# Reviewing a minibinder for a C4-type zinc ribbon domain-containing protein

Target, from the Bacteroidota/Chlorobiota group and possibly one domain of the full protein: METRLINLYTLQLIDSHLDELEYFKGDLPQKVRDLSEKVDNLKQKISEKEQEIKNLQLKSDEADLEMVTLAEKIEKYKKQLFQVKTNKQYDALTTEIDNAEKNIEELTKQIAIYDGHIQNAKGDLETFKKELVELEEELTEKQEELAKISKENEEEELTYKHKREKILVKISKSDLALYERIRKAKDGKAVVAIRRNSCGGCFNTVPIQKIVELRQNRKIFTCEQCGRILVSDYIVEESKKLI

Starting design, a 68-residue minibinder: SEELRRQFRALVEEFDRILEQRRAGVPKDEIKKLLRPLMKKIHKLRREYFDDDELDALFMAAAKAFKQ

The predicted pose of the binder on its target:
Amino acid sequence: METRLINLYTLQLIDSHLDELEYFKGDLPQKVRDLSEKVDNLKQKISEKEQEIKNLQLKSDEADLEMVTLAEKIEKYKKQLFQVKTNKQYDALTTEIDNAEKNIEELTKQIAIYDGHIQNAKGDLETFKKELVELEEELTEKQEELAKISKENEEEELTYKHKREKILVKISKSDLALYERIRKAKDGKAVVAIRRNSCGGCFNTVPIQKIVELRQNRKIFTCEQCGRILVSDYIVEESKKLI
Amino acid sequence: SEELRRQFRALVEEFDRILEQRRAGVPKDEIKKLLRPLMKKIHKLRREYFDDDELDALFMAAAKAFKQ
Repeated sequence: METRLINLYTLQLIDSHLDELEYFKGDLPQKVRDLSEKVDNLKQKISEKEQEIKNLQLKSDEADLEMVTLAEKIEKYKKQLFQVKTNKQYDALTTEIDNAEKNIEELTKQIAIYDGHIQNAKGDLETFKKELVELEEELTEKQEELAKISKENEEEELTYKHKREKILVKISKSDLALYERIRKAKDGKAVVAIRRNSCGGCFNTVPIQKIVELRQNRKIFTCEQCGRILVSDYIVEESKKLI
Repeated sequence: SEELRRQFRALVEEFDRILEQRRAGVPKDEIKKLLRPLMKKIHKLRREYFDDDELDALFMAAAKAFKQ
């Protein structure tokens, strides 16, 4: 039982050091995540706007081709007018010419609408690209700041991560599961010492009889107020030898 | 120990001066520039006294202020 408590408190000391190194980052990890999301969303908007322009250009090109076809029809029908011998034939050809000319007029109006939409979309695209440059600069700046802090702490972090790997081999899966559950729930402090008859985590008084029993190191005791694992000064002193 | 208590008091005074500047309206970015070295000093002292509750509380207070 003593060895189990020593290993759990040693793990707590290691994790407390690693947590302190993380605190040096402040809110930078969240800022980087938020900026990354904004960059990705803006890239998606740019991609969608580029596709919109491409589709509008295709529609404009299709309308232009139809106008060329209709103009060729008009020229053909005008040549045929010189060859007609009846009023009926003349009226049929002039009707076809008039219909083709009306269709060209409508296609001309459609092309003007498409070109207007293309110019508006190009304006929006330019604005989005400017915003993207600004966001990417801010993201890079925050990433560099975060990387600098991480680099400053890198050697110490690696040292304590190696110590963590070594101590985890000595801890059962059930003890580790208990530790991690409490650590997540209690601000990273799962295993604490008794200090002046109080829990070292929540500082509520622990009954004297419970303190006497826990100093025997025969079972795992938890604080009745916060649920943290309580250890004696003996366990603390033995754990210091392992770090 | 006497040396630990002396160093602790100096760090508390430094923290209090930084908080006074924050109350006086000094920008958050400038406050963070002051808090980060303080956190480093507390962290270094905790390497020798990692079981000291007052140092732990001081580090957590400084880290909380740094995150805001």

The site is mostly helical. Target Leu21, Tyr23 and Phe24 form a hydrophobic patch, with acidic Glu20, Asp27, Glu152 and Glu156 around it and basic Lys189, Arg195 and Lys240 toward one side. The binder meets this surface with helices 2 and 3 and the loop between them.

All structures and binding outcomes here are computed predictions, not measurements.

## Step 1: D53T + K67Y

In helix 3, binder Asp53 forms a salt bridge with target Arg195, and binder Lys67 rests against target Gly26. With D53T + K67Y, the binder is predicted to bind far worse, and the model cannot place it reliably. Threonine gives up the charge pair and tyrosine adds bulk beside the target's backbone, so either could be responsible. The starting design stays.

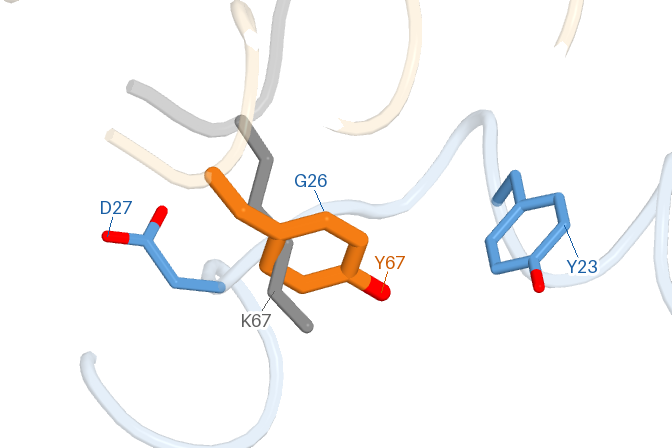
K67Y near target Tyr23, Gly26 and Asp27, with the old side chain gray, the new one orange and target residues blue. Here and below, any dashes link polar atoms that lie close in one sampled model; the discussion ignores those that don't recur across predictions.

## Step 2: F66Y + K67R

At the end of helix 3, binder Phe66 touches target Phe24 and Gly26, and binder Lys67 also touches that glycine. The variant's predicted interaction loses much strength against the starting design, with no dependable binding geometry. An added hydroxyl and a larger charged group may fit poorly so close to the target's backbone. Neither mutation is kept.

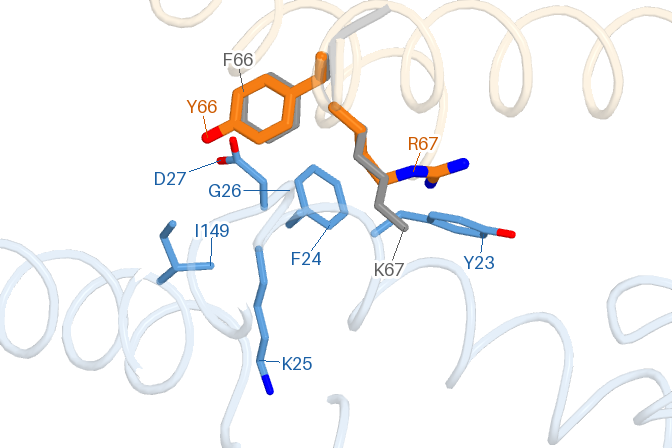
F66Y + K67R laid onto the earlier design's pose, near target Phe24, Gly26 and Asp27.

## Step 3: R47K + D53E

Binder Arg47, in helix 2, pairs with target Glu156, and binder Asp53 with target Arg195. After R47K + D53E, the binder is expected to hold on about as tightly as the starting design. Both salt bridges survive, and binder Lys47 also touches target His17. Preserving the charges probably makes the changes in shape tolerable. The starting design remains the best design so far.

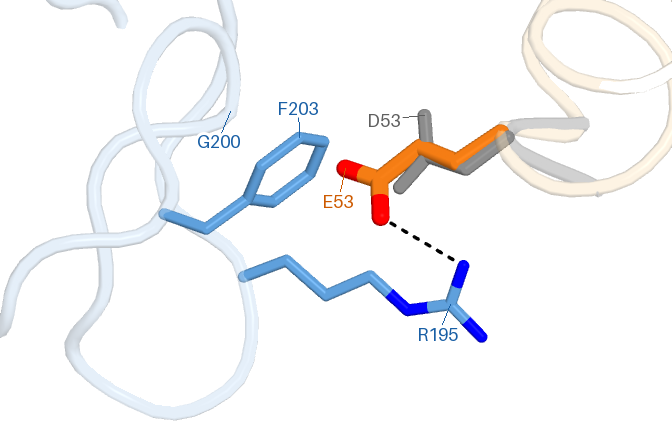
D53E with target Arg195, Gly200 and Phe203.

## Step 4: K32Q + F59W

Binder Lys32, in helix 2, pairs with target Asp27 but lies near the like-charged target Lys31. Binder Phe59, in helix 3, covers target Glu20, Tyr23 and Phe24. With K32Q + F59W, predicted binding is worse.

Binder Gln32 only grazes its neighbours, and Trp59 loses target Tyr23. Binder Asp29 gains a salt bridge to target Lys31 and binder Arg36 a hydrogen bond to the target Phe24 backbone, but binder Asp56 loses its bridge to target Lys189. The larger ring may shift the binder, though the lost lysine could matter too. Both mutations are dropped.

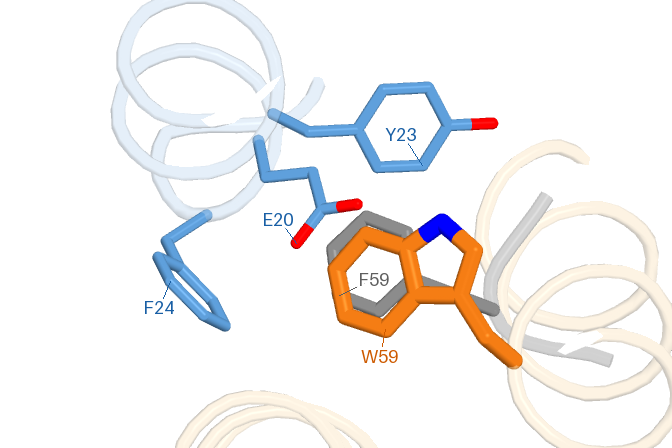
F59W with target Glu20, Tyr23 and Phe24.

## Step 5: H43F + F50V

Binder His43, in helix 2, sits among target His17, Leu21 and Phe24 and hydrogen-bonds to target Glu20 and Glu156. Binder Phe50, in the loop, touches target Leu13 and Lys240. The modelled interaction is far weaker than the starting design's, and the binder's position is uncertain. Phenylalanine cannot hydrogen-bond to the glutamates, a plausible cause, although valine's share is unknown. The pair is discarded.

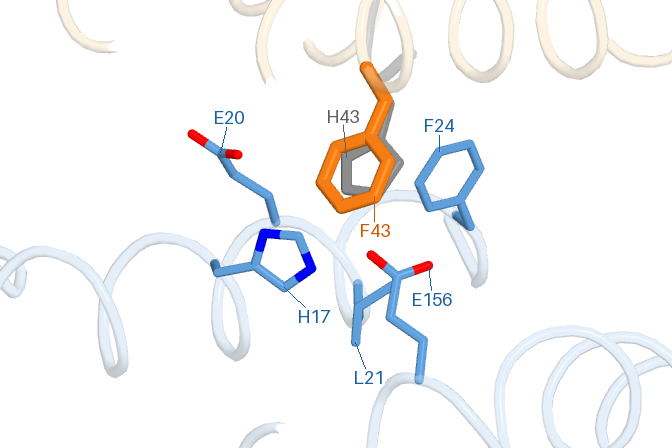
H43F among target His17, Glu20, Leu21, Phe24 and Glu156.

## Step 6: R36F + F59M

Binder Arg36, in helix 2, lies along target Ile149 and pairs with target Glu152, while binder Phe59 covers the hydrophobic patch. After R36F + F59M, the predicted hold is far looser, with no trustworthy complex. One mutation removes a salt bridge and the other replaces a rigid ring with a flexible chain; either might be costly. The starting design stays.

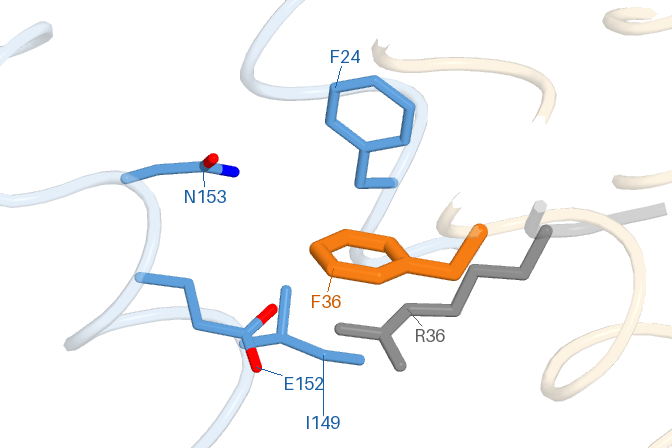
R36F near target Phe24, Ile149, Glu152 and Asn153.

## Step 7: A63Y + K67L

One turn apart in helix 3, binder Ala63 touches target Tyr23 and binder Lys67 touches target Gly26. With A63Y + K67L, the binder is predicted to bind far worse and cannot be placed with confidence. Where an alanine already reaches the target, a tyrosine probably lacks room, though leucine may contribute. Neither mutation is retained.

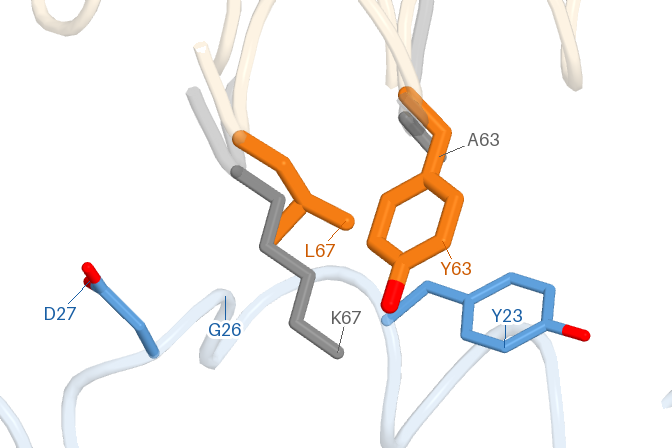
A63Y + K67L near target Tyr23, Gly26 and Asp27.

## Step 8: K40R + R46H

In helix 2, binder Lys40 touches target Phe24 and pairs with target Glu152. Binder Arg46 pairs with target Glu20 but lies near the positive target Lys189. The variant's computed interaction gains strength over the starting design.

Binder Arg40 keeps the lysine's contacts and adds a hydrogen bond to target Asn153. Binder His46 hydrogen-bonds to target Glu20 without the like-charge encounter. Elsewhere, binder Arg36 bonds to the target Phe24 backbone and binder Phe50 reaches target Ile243, while binder Phe66 loses target Phe24. Added hydrogen bonding and reduced repulsion could both help. This becomes the best design so far.

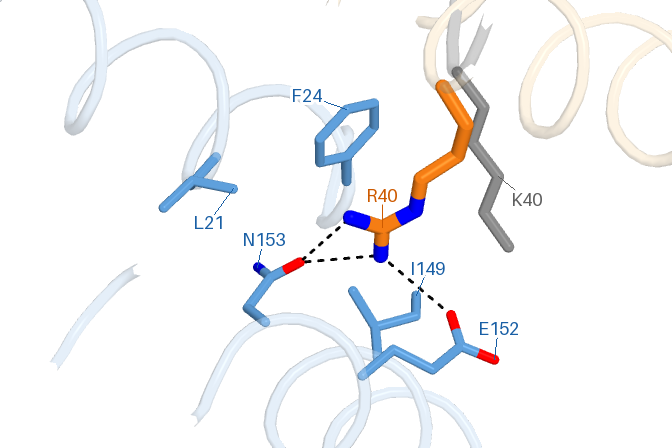
K40R with target Leu21, Phe24, Ile149, Glu152 and Asn153.

## Step 9: R40H + A63Y

Binder Arg40 engages target Phe24, Glu152 and Asn153, and binder Ala63 faces target Tyr23. After R40H + A63Y, the binder is expected to hold on far more loosely than the best design so far, with no settled placement. Histidine has less reach than arginine, but A63Y also features in step 7, which makes crowding at position 63 a reasonable suspect. The step 8 design stays.

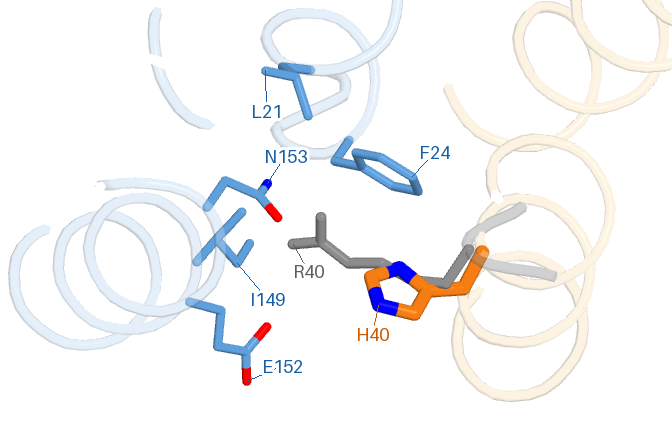
R40H near target Phe24, Glu152 and Asn153.

## Step 10: D56P + F66K

Binder Asp56, in helix 3, pairs with target Lys189 while lying near the like-charged target Glu20. Binder Phe66 now touches only target Gly26. With D56P + F66K, predicted binding is far worse and the complex is poorly defined. Proline removes a salt bridge and may distort the helix, while lysine puts charge at the edge of the hydrophobic patch. Both are dropped.

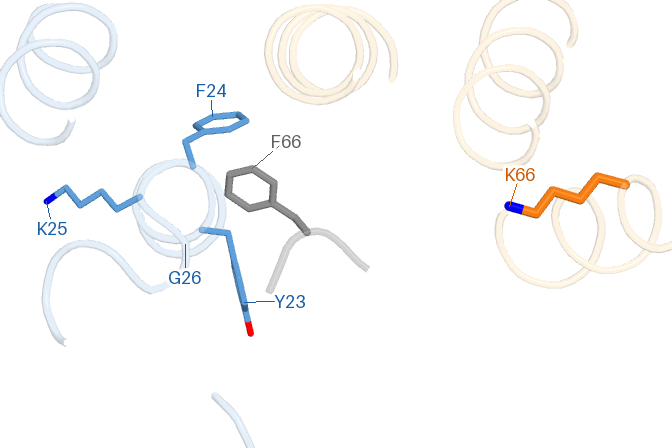
F66K laid onto the earlier design's pose, near target Tyr23, Phe24, Lys25 and Gly26.

## Step 11: H43I + F59Y

Binder His43 links target Glu20 and Glu156, and binder Phe59 lies against target Glu20, Tyr23 and Phe24. The modelled interaction loses much strength against the best design so far, and no reliable arrangement emerges. Isoleucine offers the glutamates no hydrogen bonds, and the tyrosine hydroxyl may be hard to accommodate. The step 8 design stays.

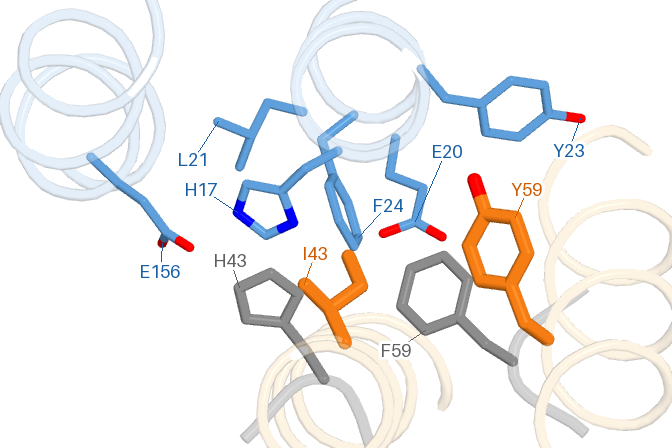
H43I + F59Y with target His17, Glu20, Leu21, Tyr23, Phe24 and Glu156.

## Step 12: H43Y + F66W

Binder His43 sits between the target's two glutamates, and binder Phe66 rests on target Gly26. After H43Y + F66W, the predicted hold is far looser, with the binder's placement in doubt. Tyrosine can donate a hydrogen bond, but from farther out than histidine, and both new rings may be too large. Neither is carried forward.

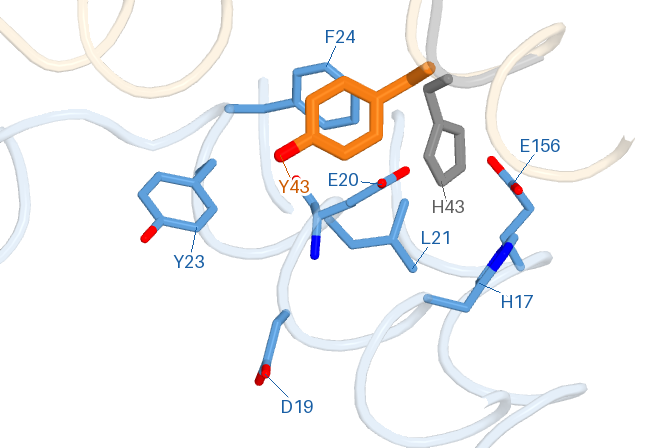
H43Y laid onto the earlier design's pose, near target His17, Glu20, Leu21, Phe24 and Glu156.

## Step 13: H43T + R47L

Binder His43 and Arg47, a turn apart, both engage target Glu156, by a hydrogen bond and a salt bridge respectively. With H43T + R47L, the binder is predicted to bind far worse, without a credible docked structure. Threonine is probably too short to span the glutamates and leucine is nonpolar, which could leave target Glu156 unpartnered. The step 8 design stays.

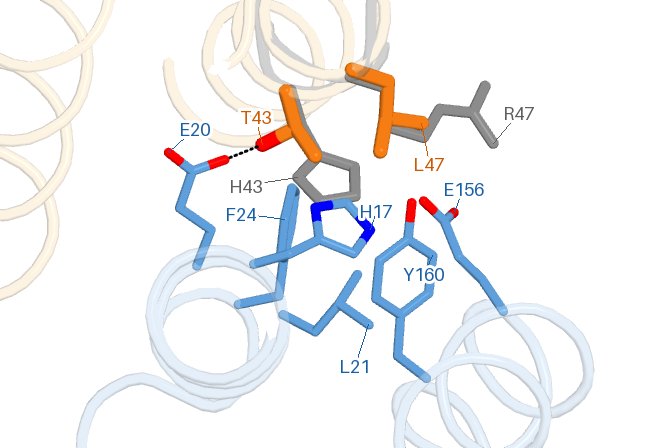
H43T + R47L near target His17, Glu20, Glu156 and Tyr160.

## Step 14: F66L + K67A

In the best design so far, binder Phe66 touches target Gly26, and binder Lys67 has no lasting target contact. The variant's computed interaction gains strength over that design.

Binder Leu66 reaches both target Phe24 and Gly26, Ala67 touches target Gly26, and binder Asp51 regains a salt bridge to target Arg195. Smaller side chains may let the helix end settle closer, consistent with the losses that accompany bulkier or longer replacements here. Both mutations are carried forward.

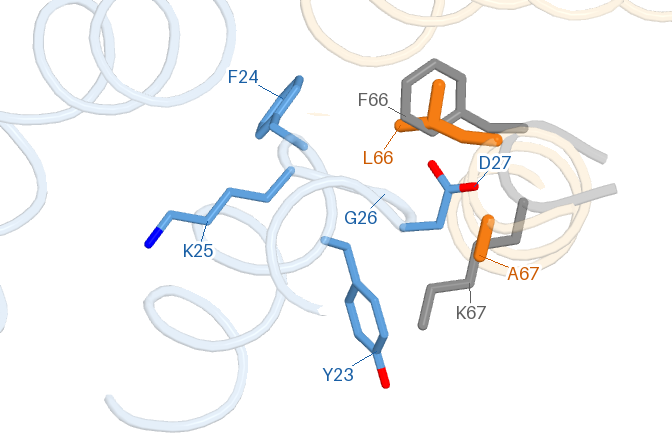
F66L + K67A with target Tyr23, Phe24, Lys25, Gly26 and Asp27.

## Step 15: F8Y + F50P

Binder Phe8, in helix 1, makes no persistent target contact, and binder Phe50, in the loop, now touches target Ile243. After F8Y + F50P, the binder is expected to hold on more tightly than the best design so far.

Binder Pro50 touches target Leu13 as well as Ile243, while Tyr8 stays out of the interface. Proline may stiffen the loop in a useful shape, which valine in step 5 would not do. An indirect effect of tyrosine cannot be excluded. Both mutations are kept.

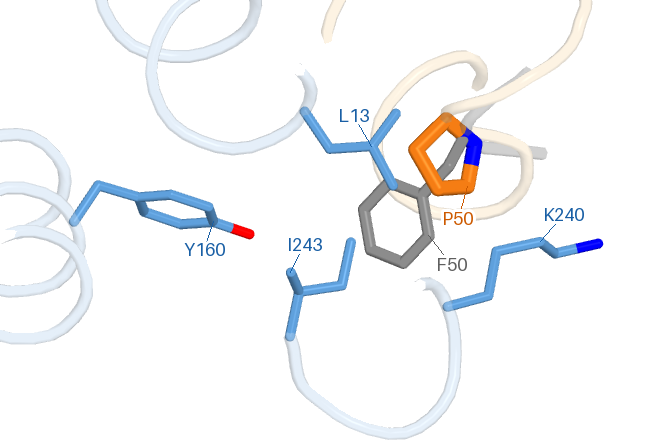
F50P with target Leu13, Tyr160, Lys240 and Ile243.

## Step 16: R40E + R47A

Binder Arg40 touches target Phe24 and bonds to target Glu152 and Asn153. Binder Arg47 touches target His17 and pairs with target Glu156. With R40E + R47A, the binder is predicted to bind about equally well.

Binder Glu40 retains only target Phe24, and Ala47 just brushes target His17. The contacts do not explain why losing these salt bridges costs so little. The result suggests that they are dispensable, and that step 8's gain need not come from Arg40. The step 15 design stays.

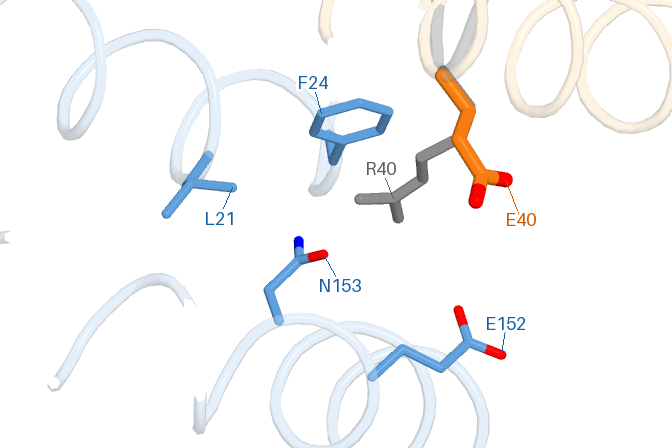
R40E with target Leu21, Phe24, Glu152 and Asn153.

## Step 17: H43R + R47L

Binder His43 hydrogen-bonds to target Glu20 and Glu156 beside target Leu21 and Phe24, and binder Arg47 pairs with target Glu156. The modelled interaction is far weaker than that of the best design so far.

Binder Arg43 nevertheless forms salt bridges with both glutamates and a hydrogen bond to the target His17 backbone. Binder Leu47 touches target His17 and Tyr160, and binder Pro50 gains target Lys240. These contacts do not account for the loss. Since position 47 tolerates alanine in step 16, a poor fit of arginine at 43 seems likelier, though leucine is never tested alone. Both are dropped.

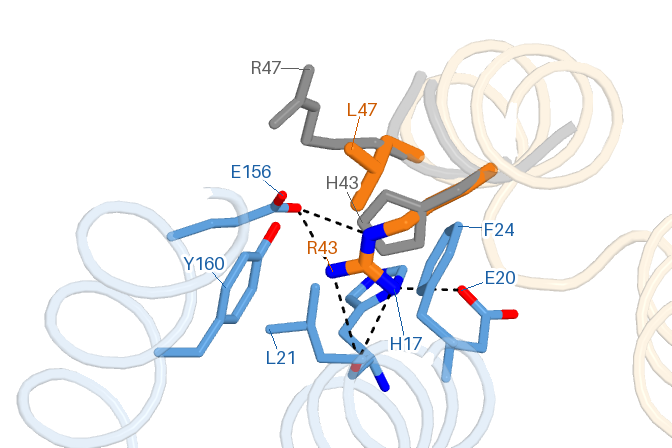
H43R + R47L with target His17, Glu20, Leu21, Phe24, Glu156 and Tyr160.

## The final design

The best design overall comes from step 15 and carries F8Y + K40R + R46H + F50P + F66L + K67A. It is predicted to bind far better than the starting design, with a confidently modelled interface.

Final sequence: SEELRRQYRALVEEFDRILEQRRAGVPKDEIKKLLRPLMRKIHKLHREYPDDDELDALFMAAAKALAQ

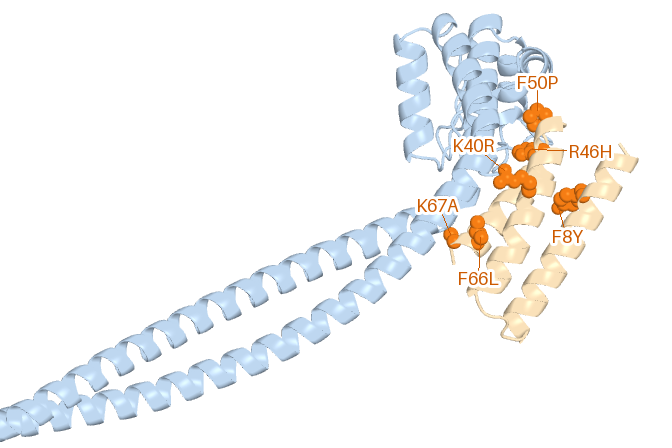
The whole final complex, with the target pale blue, the binder pale orange and side chains that differ from the start as orange spheres.

## What this target wants

Every step changes two residues, so preferences at single positions are inferences. The predictions favor a compact hydrogen-bonding residue between target Glu20 and Glu156. Binder His43 fills that role, and every variant replacing it, whether with Phe, Ile, Tyr, Thr or Arg, is predicted to bind far worse.

Over target Tyr23 and Phe24, they favor close hydrophobic contact from binder Met39, Phe59, Met60 and Ala63. Trp, Met or Tyr at 59 and Tyr at 63 appear only in variants predicted to be weaker. Near target Gly26, the modest nonpolar pair Leu66 and Ala67 fares best, and large or charged replacements are best avoided. Binder Pro50 suits the loop facing target Leu13 and Ile243.

Around this core, the favored design places binder Lys32 and Arg36 near target acids, His46 at target Glu20, and Asp51, Asp53 and Asp56 at target Lys240, Arg195 and Lys189 respectively. Position 53 accepts Glu as well, while the charges at 40 and 47 appear negotiable. The predictions favor preserving the fit around binder His43 and the hydrophobic patch over simply adding salt bridges.